# Fitting a minibinder to a NIPSNAP domain-containing protein

A tyrosine stood out from a helix of the target, a NIPSNAP domain-containing protein from Sphingomonadales, with a phenylalanine one turn before it and an arginine one turn after. A 67-residue minibinder started with its third helix against these residues and its first strand paired with a target strand. All structures here were computed, and every effect on binding was a judgment about a predicted interface rather than a measurement.

Target sequence: MIFLKAEIAINPGHLEAMLELLETRIFPIMETKGRWRLVGCFVQRTGRLNTIVDLWEMDDYADFAATYAAFREQPDYPEIRVLLDTYVETETLTFMEARGGLIARRENDLWT

Starting binder: MIKIKVNLERTEDSTQLVKEVLASKDYDEAVENAKKKYKGVAVGYAEILYEIKAGLGPKDELKVLVQ

A model of the two together, with the target as the first chain:
């Protein structure tokens, strides 16, 4: 069990559009066509503004690799990629382990 | 154009591993070479880095931060 923090710095004026893209297209793809499980999506209120942090759970690094590849294979990936090129300035990836206890997975949690 | 940064833990071989993975022709080469040369966590790093590299567009930048 490993966790991914994706820190996504968004170009000015695109935060809400990026959140909509994540909720309606990207998060469903990663969970249904890949093997990532969304723990949470957060907007930073202090620190770097216009920054989204996604926290993902997955079984191992092979699940990261398989899901990353599956995302690129989706029929709508070219359209999504054009949007990402417009919205995203920088994405910073950090892999983590849970400490001090178990984290309960939410199997039917809906992003809203 | 997206700037992608990946934070990796420094190990004895992290810098060389990153170089070899980024030069690999495909996923199997990156992973099998890592298995032959390095300890188990290095296989995971090869899996991550190869697929991130494979997903880069022509104007994207990748920076691997070995701390």
């Amino acid at each position: 069990m490993i966790f991914l923090k994706a820190e996504i710095a968004i170009n000015p004026g695109h935060l809400e559009a990026m959140l909509e893209l994540l909720e309606t297209r990207i998060f469903p793809i990663m969970e249904t066509k890949g093997r990532w499980r969304l723990v949470g999506c957060f907007v930073q209120r202090t620190g770097r503004l216009n920054t989204i942090v996604d926290l993902w759970e997955m079984d191992d690094y092979a699940d990261f690799a398989a899901t990353y590849a599956a995302f690129r294979e989706q029929p709508d990936y070219p359209e999504i990629r054009v949007l990402l090129d417009t919205y995203v300035e920088t994405e910073t990836l950090t892999f983590m382990e849970a400490r001090g206890g178990l984290i309960a997975r939410r199997e039917n949690d809906l992003w809203t | 154009m997206i700037k992608i940064k990946v934070n990796l833990e420094r190990t004895e071989d992290s810098t060389q591993l990153v170089k070899e993975v980024l030069a690999s022709k495909d996923y199997d080469e990156a992973v099998e070479n890592a298995k032959k040369k390095y300890k188990g966590v290095a296989v995971g790093y090869a899996e991550i880095l190869y697929e991130i590299k494979a997903g880069l567009g022509p104007k994207d930048e990748l920076k691997v931060l070995v701390q």

Each variant was made from the baseline, meaning the best design up to that point. Edited positions always belong to the binder.

## 1. I52Y

I52, on the third helix, packed against target F64, Y68 and L93. With I52Y, binding was expected to decrease sharply relative to the baseline. No reliable pose emerged, but the hydrophobic pocket probably lacked room for a larger ring with a polar tip.

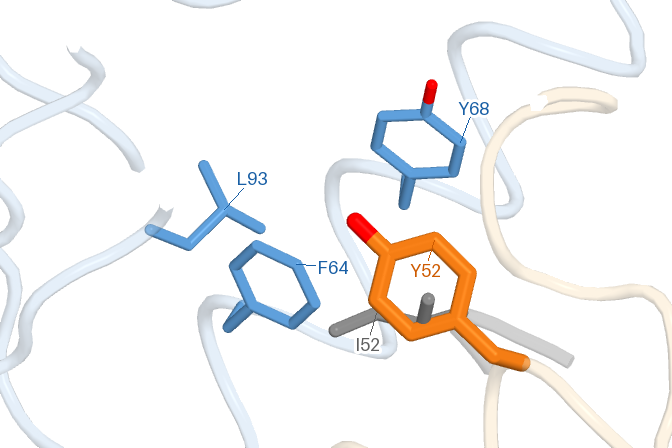
I52Y beside target F64, Y68 and L93, with the old side chain gray, the new one orange and target residues blue. In every panel, a dashed line is a polar contact in that particular model; the text follows the consensus of the predictions, so the two can differ.

## 2. N7M, G44F and A54E

N7, on the first strand, hydrogen-bonded to target T94 and the L93 backbone. On the third helix, G44 grazed target Y61 and A54 grazed R72. When these edits went in, predicted affinity fell steeply. The variant could not be placed confidently. Losing asparagine's polar amide may have mattered, though no edit was isolated.

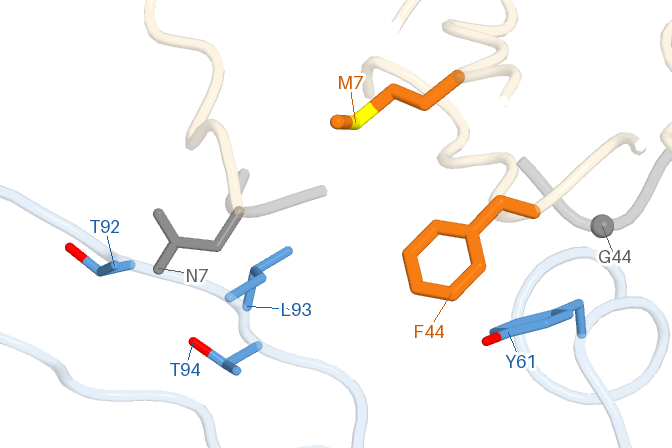
N7M and G44F overlaid on the earlier pose, near target Y61, L93 and T94.

## 3. V6S, E47P and A54L

Strand residue V6 lightly touched target L93, while helical E47 rested on A62 and A54 skimmed R72. This variant, compared with the baseline, was predicted to reduce affinity greatly. Its position on the target was uncertain. Proline, which lacks a backbone amide hydrogen, may have disrupted the helix.

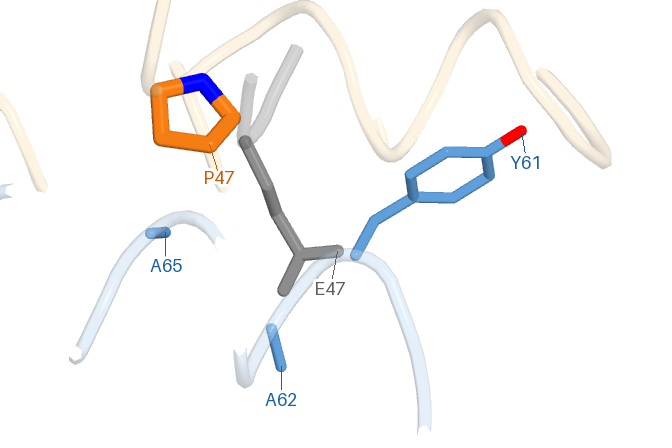
E47P overlaid on the earlier pose, near target Y61, A62 and A65.

## 4. I2R, Q16E and I48V

Strand residue I2 lay against target L84, D85 and V88, and helical I48 against Y61, F64 and F95. Q16, on the first helix, had no lasting contact. The predicted outcome was a loss of affinity. V48 kept its partners, E16 stayed clear, and binder Y45 settled onto target Y61. R2 kept its packing and formed salt bridges with target D85 and E91, but repulsion from nearby R81 may have offset them.

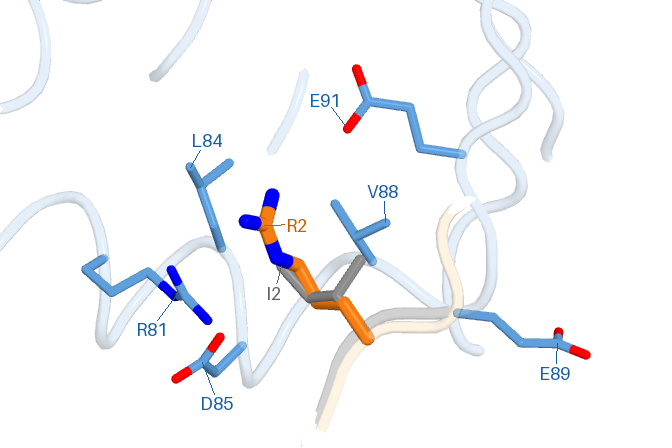
I2R among target R81, L84, D85, V88 and E91.

## 5. G44R, E47F and E51Y

Along the third helix, G44 brushed target Y61, E47 met A62, and E51 packed against A65 and Y68 while forming a salt bridge and a backbone hydrogen bond with R72. Once these edits were made, binding was expected to decrease greatly. No dependable pose resulted. Replacing the salt bridge and adding three bulky side chains were both plausible costs.

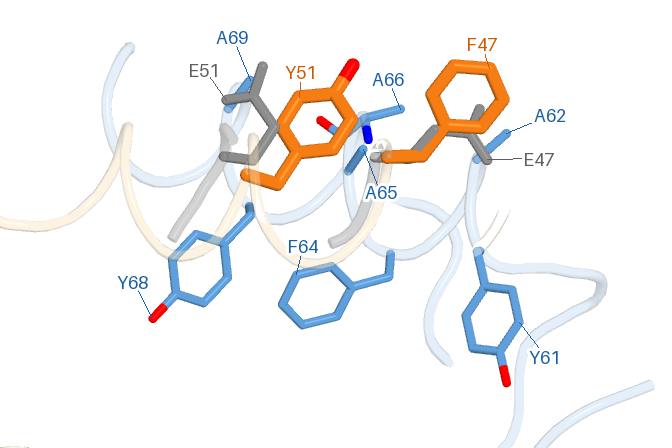
E51Y and E47F overlaid on the earlier pose, facing target A62, A65 and Y68.

## 6. Y45F, A54F and D60G

Helical Y45 and A54 made glancing contact with target Y61 and R72, respectively. Loop residue D60 formed a salt bridge with target R81, close to the like-charged D85. With these edits in the binder, predicted affinity fell far below the baseline. The complex was too uncertain to interpret, although glycine could not have kept the charge pair.

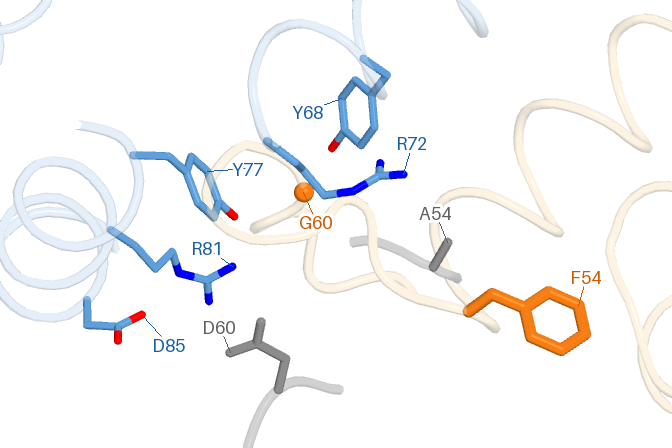
D60G and A54F overlaid on the earlier pose, near target R72, R81 and D85.

## 7. Y27V, E47F and E51F

Loop residue Y27 leaned on target A65, E47 on A62, and E51 on A65 and Y68 while pairing with R72. These edits were predicted to reduce affinity severely, and no convincing pose was found. As in variant 5, both glutamates had become aromatic, suggesting that this face of the helix was poorly suited to rings.

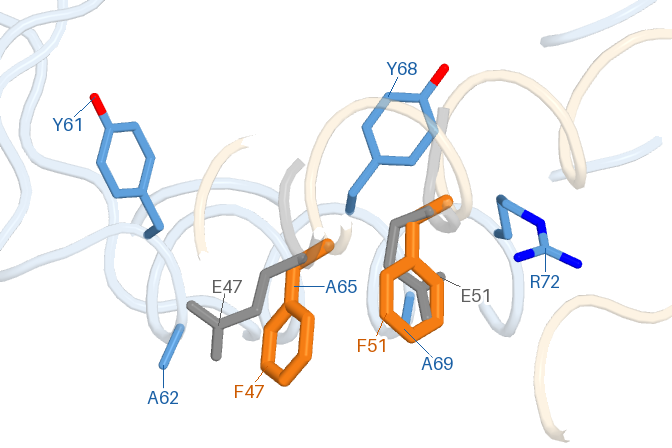
E51F and E47F opposite target A62, A65, Y68 and R72.

## 8. K5I

K5 lay across target T90 and T92, its backbone hydrogen-bonded to E91 and L93. For K5I, the predicted outcome was a gain of affinity, and the edit entered the baseline. I5 had the same partners. Its beta-branched side chain probably favored the strand conformation and suited the threonine methyl groups better than flexible lysine did.

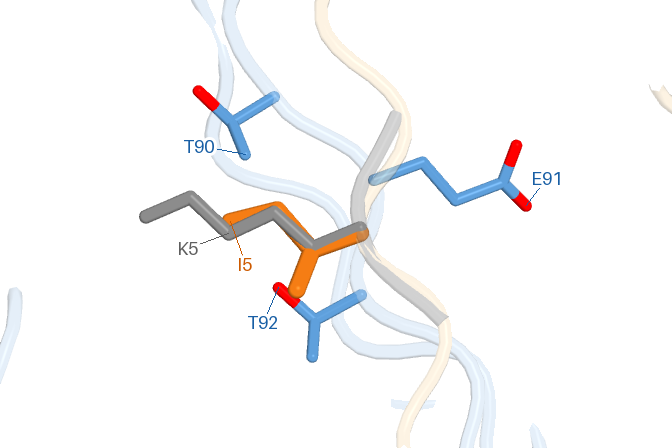
K5I beside target T90, E91 and T92.

## 9. I2R, V41L and G55S

I2 packed against target L84, D85 and V88. On the third helix, V41 just reached target Y61, and G55 skirted R72, Y77 and R81. With this variant, binding was expected to decrease. R2 paired with target D85, as did the backbone of binder M1, and S55 met Y68 and hydrogen-bonded to Y77. However, binder I52 lost target Y68 and E51 lost its hydrogen bond to R72, perhaps outweighing those additions.

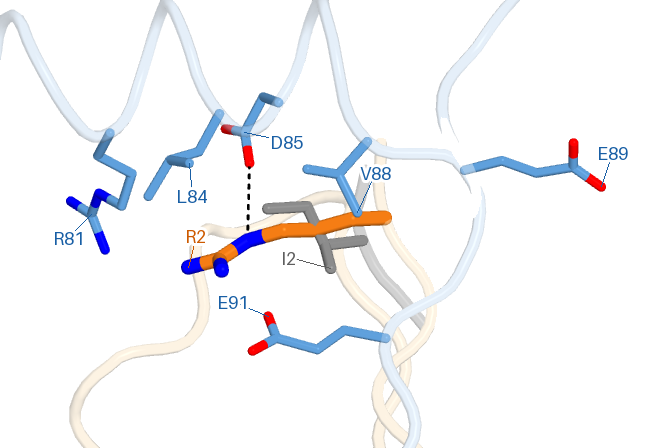
I2R near target R81, L84, D85 and V88.

## 10. I2R, A54R and G55S

I2 occupied the same patch, while A54 and G55 only grazed the region around target R72. When these edits were introduced, predicted affinity fell sharply. R54 packed against target R72, and S55 contacted Y68, R72 and R81, while E51 again lost its hydrogen bond. Both new arginines sat near positive target residues, R2 by R81 and R54 by R72, so either might have been costly.

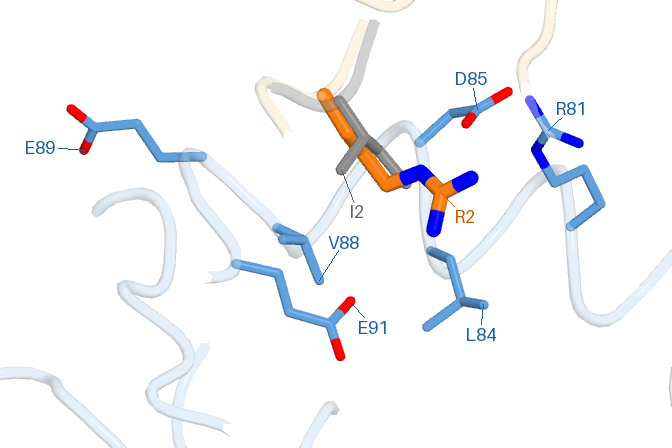
I2R with target R81, L84, D85 and V88.

## 11. I48V, A54R and G55S

I48 sat among target Y61, F64 and F95, with A54 and G55 at the fringe of R72. This variant, compared with the baseline, was predicted to enhance affinity greatly, and all three edits were carried forward.

V48 retained the aromatic contacts with a smaller side chain. R54 lay against target R72 despite their shared charge, and S55 packed against Y68, hydrogen-bonded to R72 and made a backbone hydrogen bond with R81. The edits may together have seated the helix better. None earned individual credit, and each had previously appeared in a poorer variant containing I2R.

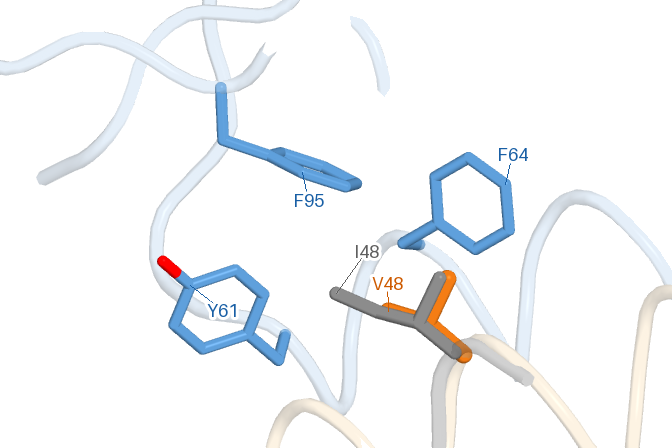
I48V among target Y61, F64 and F95.

## 12. I2R

I2 still rested on target L84, D85 and V88. For I2R alone, the predicted outcome was a large loss of affinity. R2 gained a salt bridge to target D85 but approached R81, and binder E51 lost contact with A69. The salt bridge apparently could not compensate for bringing charge onto a partly hydrophobic patch, which may also have burdened variants 4, 9 and 10.

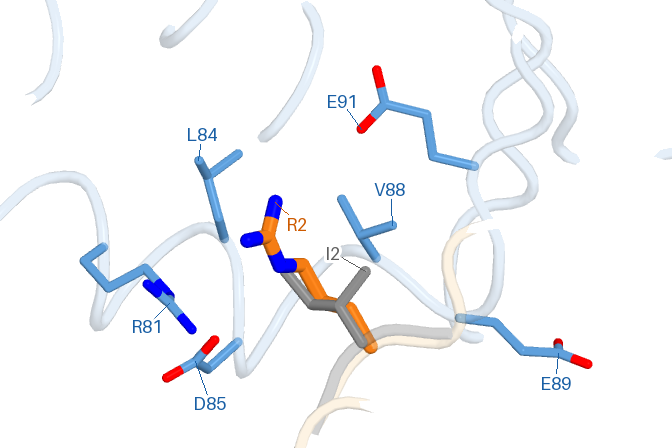
I2R beside target R81, L84, D85 and V88.

## 13. E9P, V41L and Y45M

Strand residue E9 had no consistent partner, while V41 and Y45 now both packed against target Y61. Once these edits were included, binding was expected to decrease steeply. L41 and M45 kept Y61, M45 added target F95, and binder Y27 met A65, though E51 lost A69. P9 made no steady contact but might have distorted the strand.

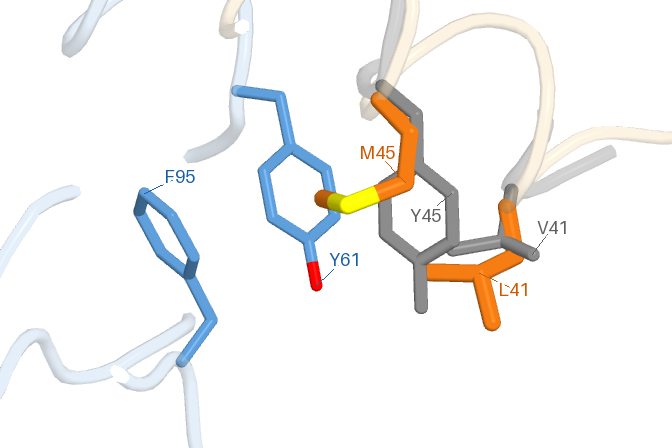
Y45M and V41L near target Y61 and F95.

## 14. V41L

V41 leaned against target Y61. When leucine alone replaced it, predicted affinity fell. L41 still met Y61, so the contacts did not explain the loss; the more compact valine may simply have fitted better.

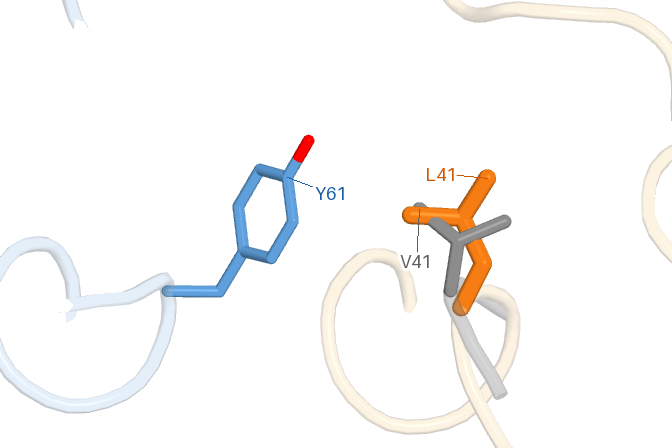
V41L beside target Y61.

## 15. I4V

Strand residue I4 lightly touched target Y68, E91 and L93. I4V was predicted to reduce affinity relative to the baseline. V4 grazed only E91, and binder E51 lost target A69. Removing a methyl group may have loosened the packing between strand and helix.

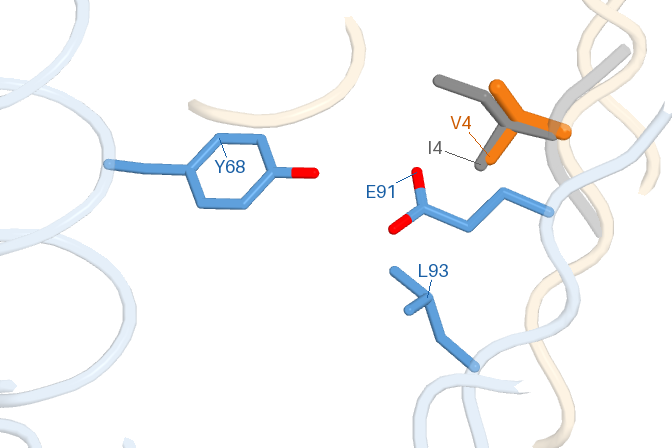
I4V near target Y68, E91 and L93.

## 16. I2R, I4V and Y45M

I2 met target L84, D85 and V88, I4 brushed Y68, E91 and L93, and Y45 rested on Y61. The predicted outcome was a loss of affinity. R2 kept V88 and paired with target E91, still near R81, while V4 remained marginal and M45 kept Y61. Binder E9 reached Y61 too, but the helix lost contacts with target A62, A69 and R72, suggesting a shifted fit. The loss was smaller than for I2R alone, so the effects did not simply add.

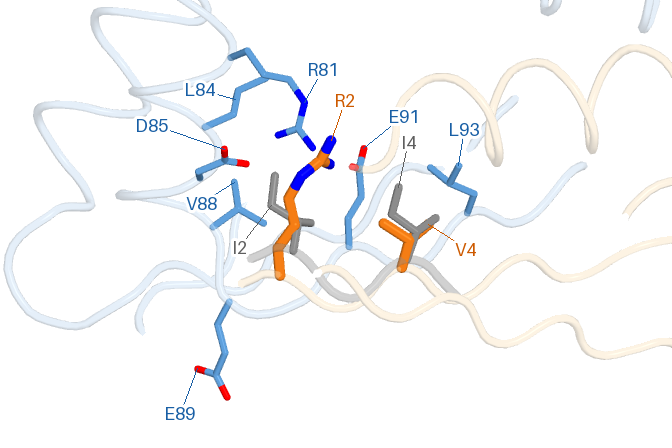
I2R and I4V near target R81, V88, E91 and L93.

## 17. V6A

V6 scarcely reached target L93. With V6A, binding was expected to decrease greatly. A6 kept that faint contact, binder N7 gained packing against T94, and E51 lost A69. These small shifts hardly explained the result; valine may have supported the binder's own fold.

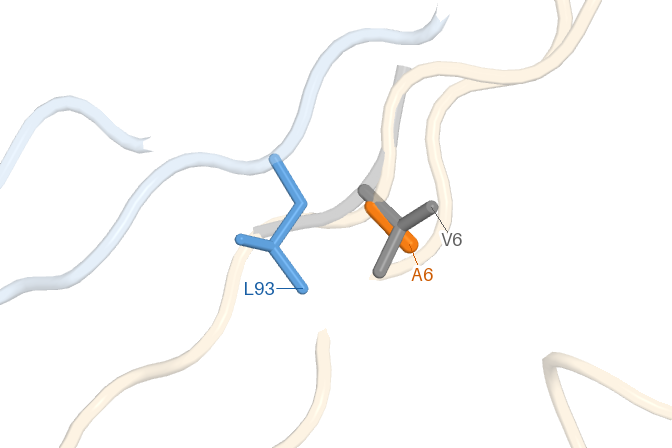
V6A beside target L93.

## 18. I2L, E51S and D60L

I2 packed against target L84, D85 and V88. E51 lay along A65, Y68 and A69 and paired with R72, while D60 paired with R81. When these edits went in, predicted affinity fell. L2 packed only against V88, S51 only against A65, and L60 had no stable partner. New hydrogen bonds to target D85, A65, R72 and Y77 apparently did not make up for the lost packing and salt bridges.

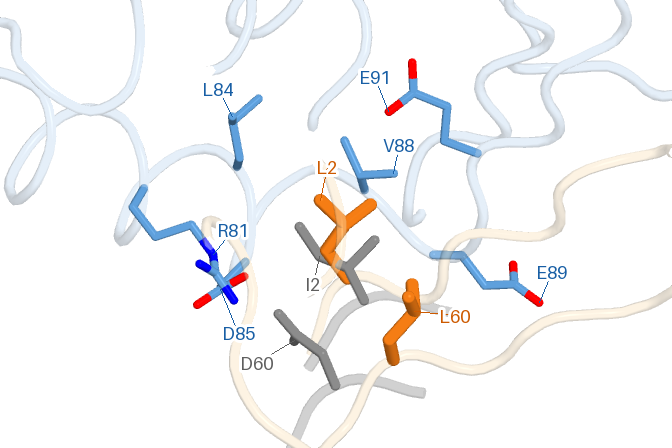
I2L and D60L near target R81, L84, D85 and V88.

## The resulting design and its lessons

The best design was variant 11, carrying K5I, I48V, A54R and G55S, and it was predicted to bind far better than the start.

Final binder: MIKIIVNLERTEDSTQLVKEVLASKDYDEAVENAKKKYKGVAVGYAEVLYEIKRSLGPKDELKVLVQ

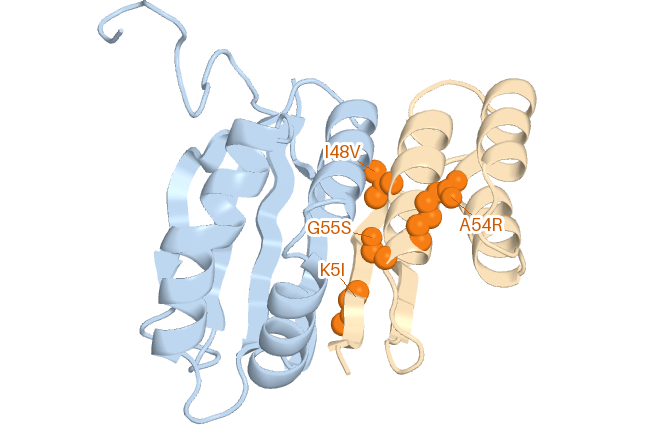
The final complex, with the target pale blue, the binder pale orange and side chains that differ from the start as orange spheres.

The predictions favored a strand paired with target E89, E91 and L93 through the backbones of binder positions 3, 5 and 7. Along it, they preferred hydrophobic, beta-branched side chains: isoleucine at 2, 4 and 5, and valine at 6.

On the helix, the favored design set V41, Y45, V48 and I52 against the aromatic surface formed by target Y61, F64, Y68 and F95. Acidic binder residues at 51 and 60 paired with target R72 and R81. Arginine at 54 and a small, polar serine at 55 were favored as a set with V48.

Single edits argued against arginine at 2, tyrosine at 52, leucine at 41, and smaller side chains at 4 or 6, even though those two hardly touched the target. Less directly, the combined edits suggested avoiding proline in the contacting strand or helix, aromatic rings at 47 and 51, and the removal of either salt bridge.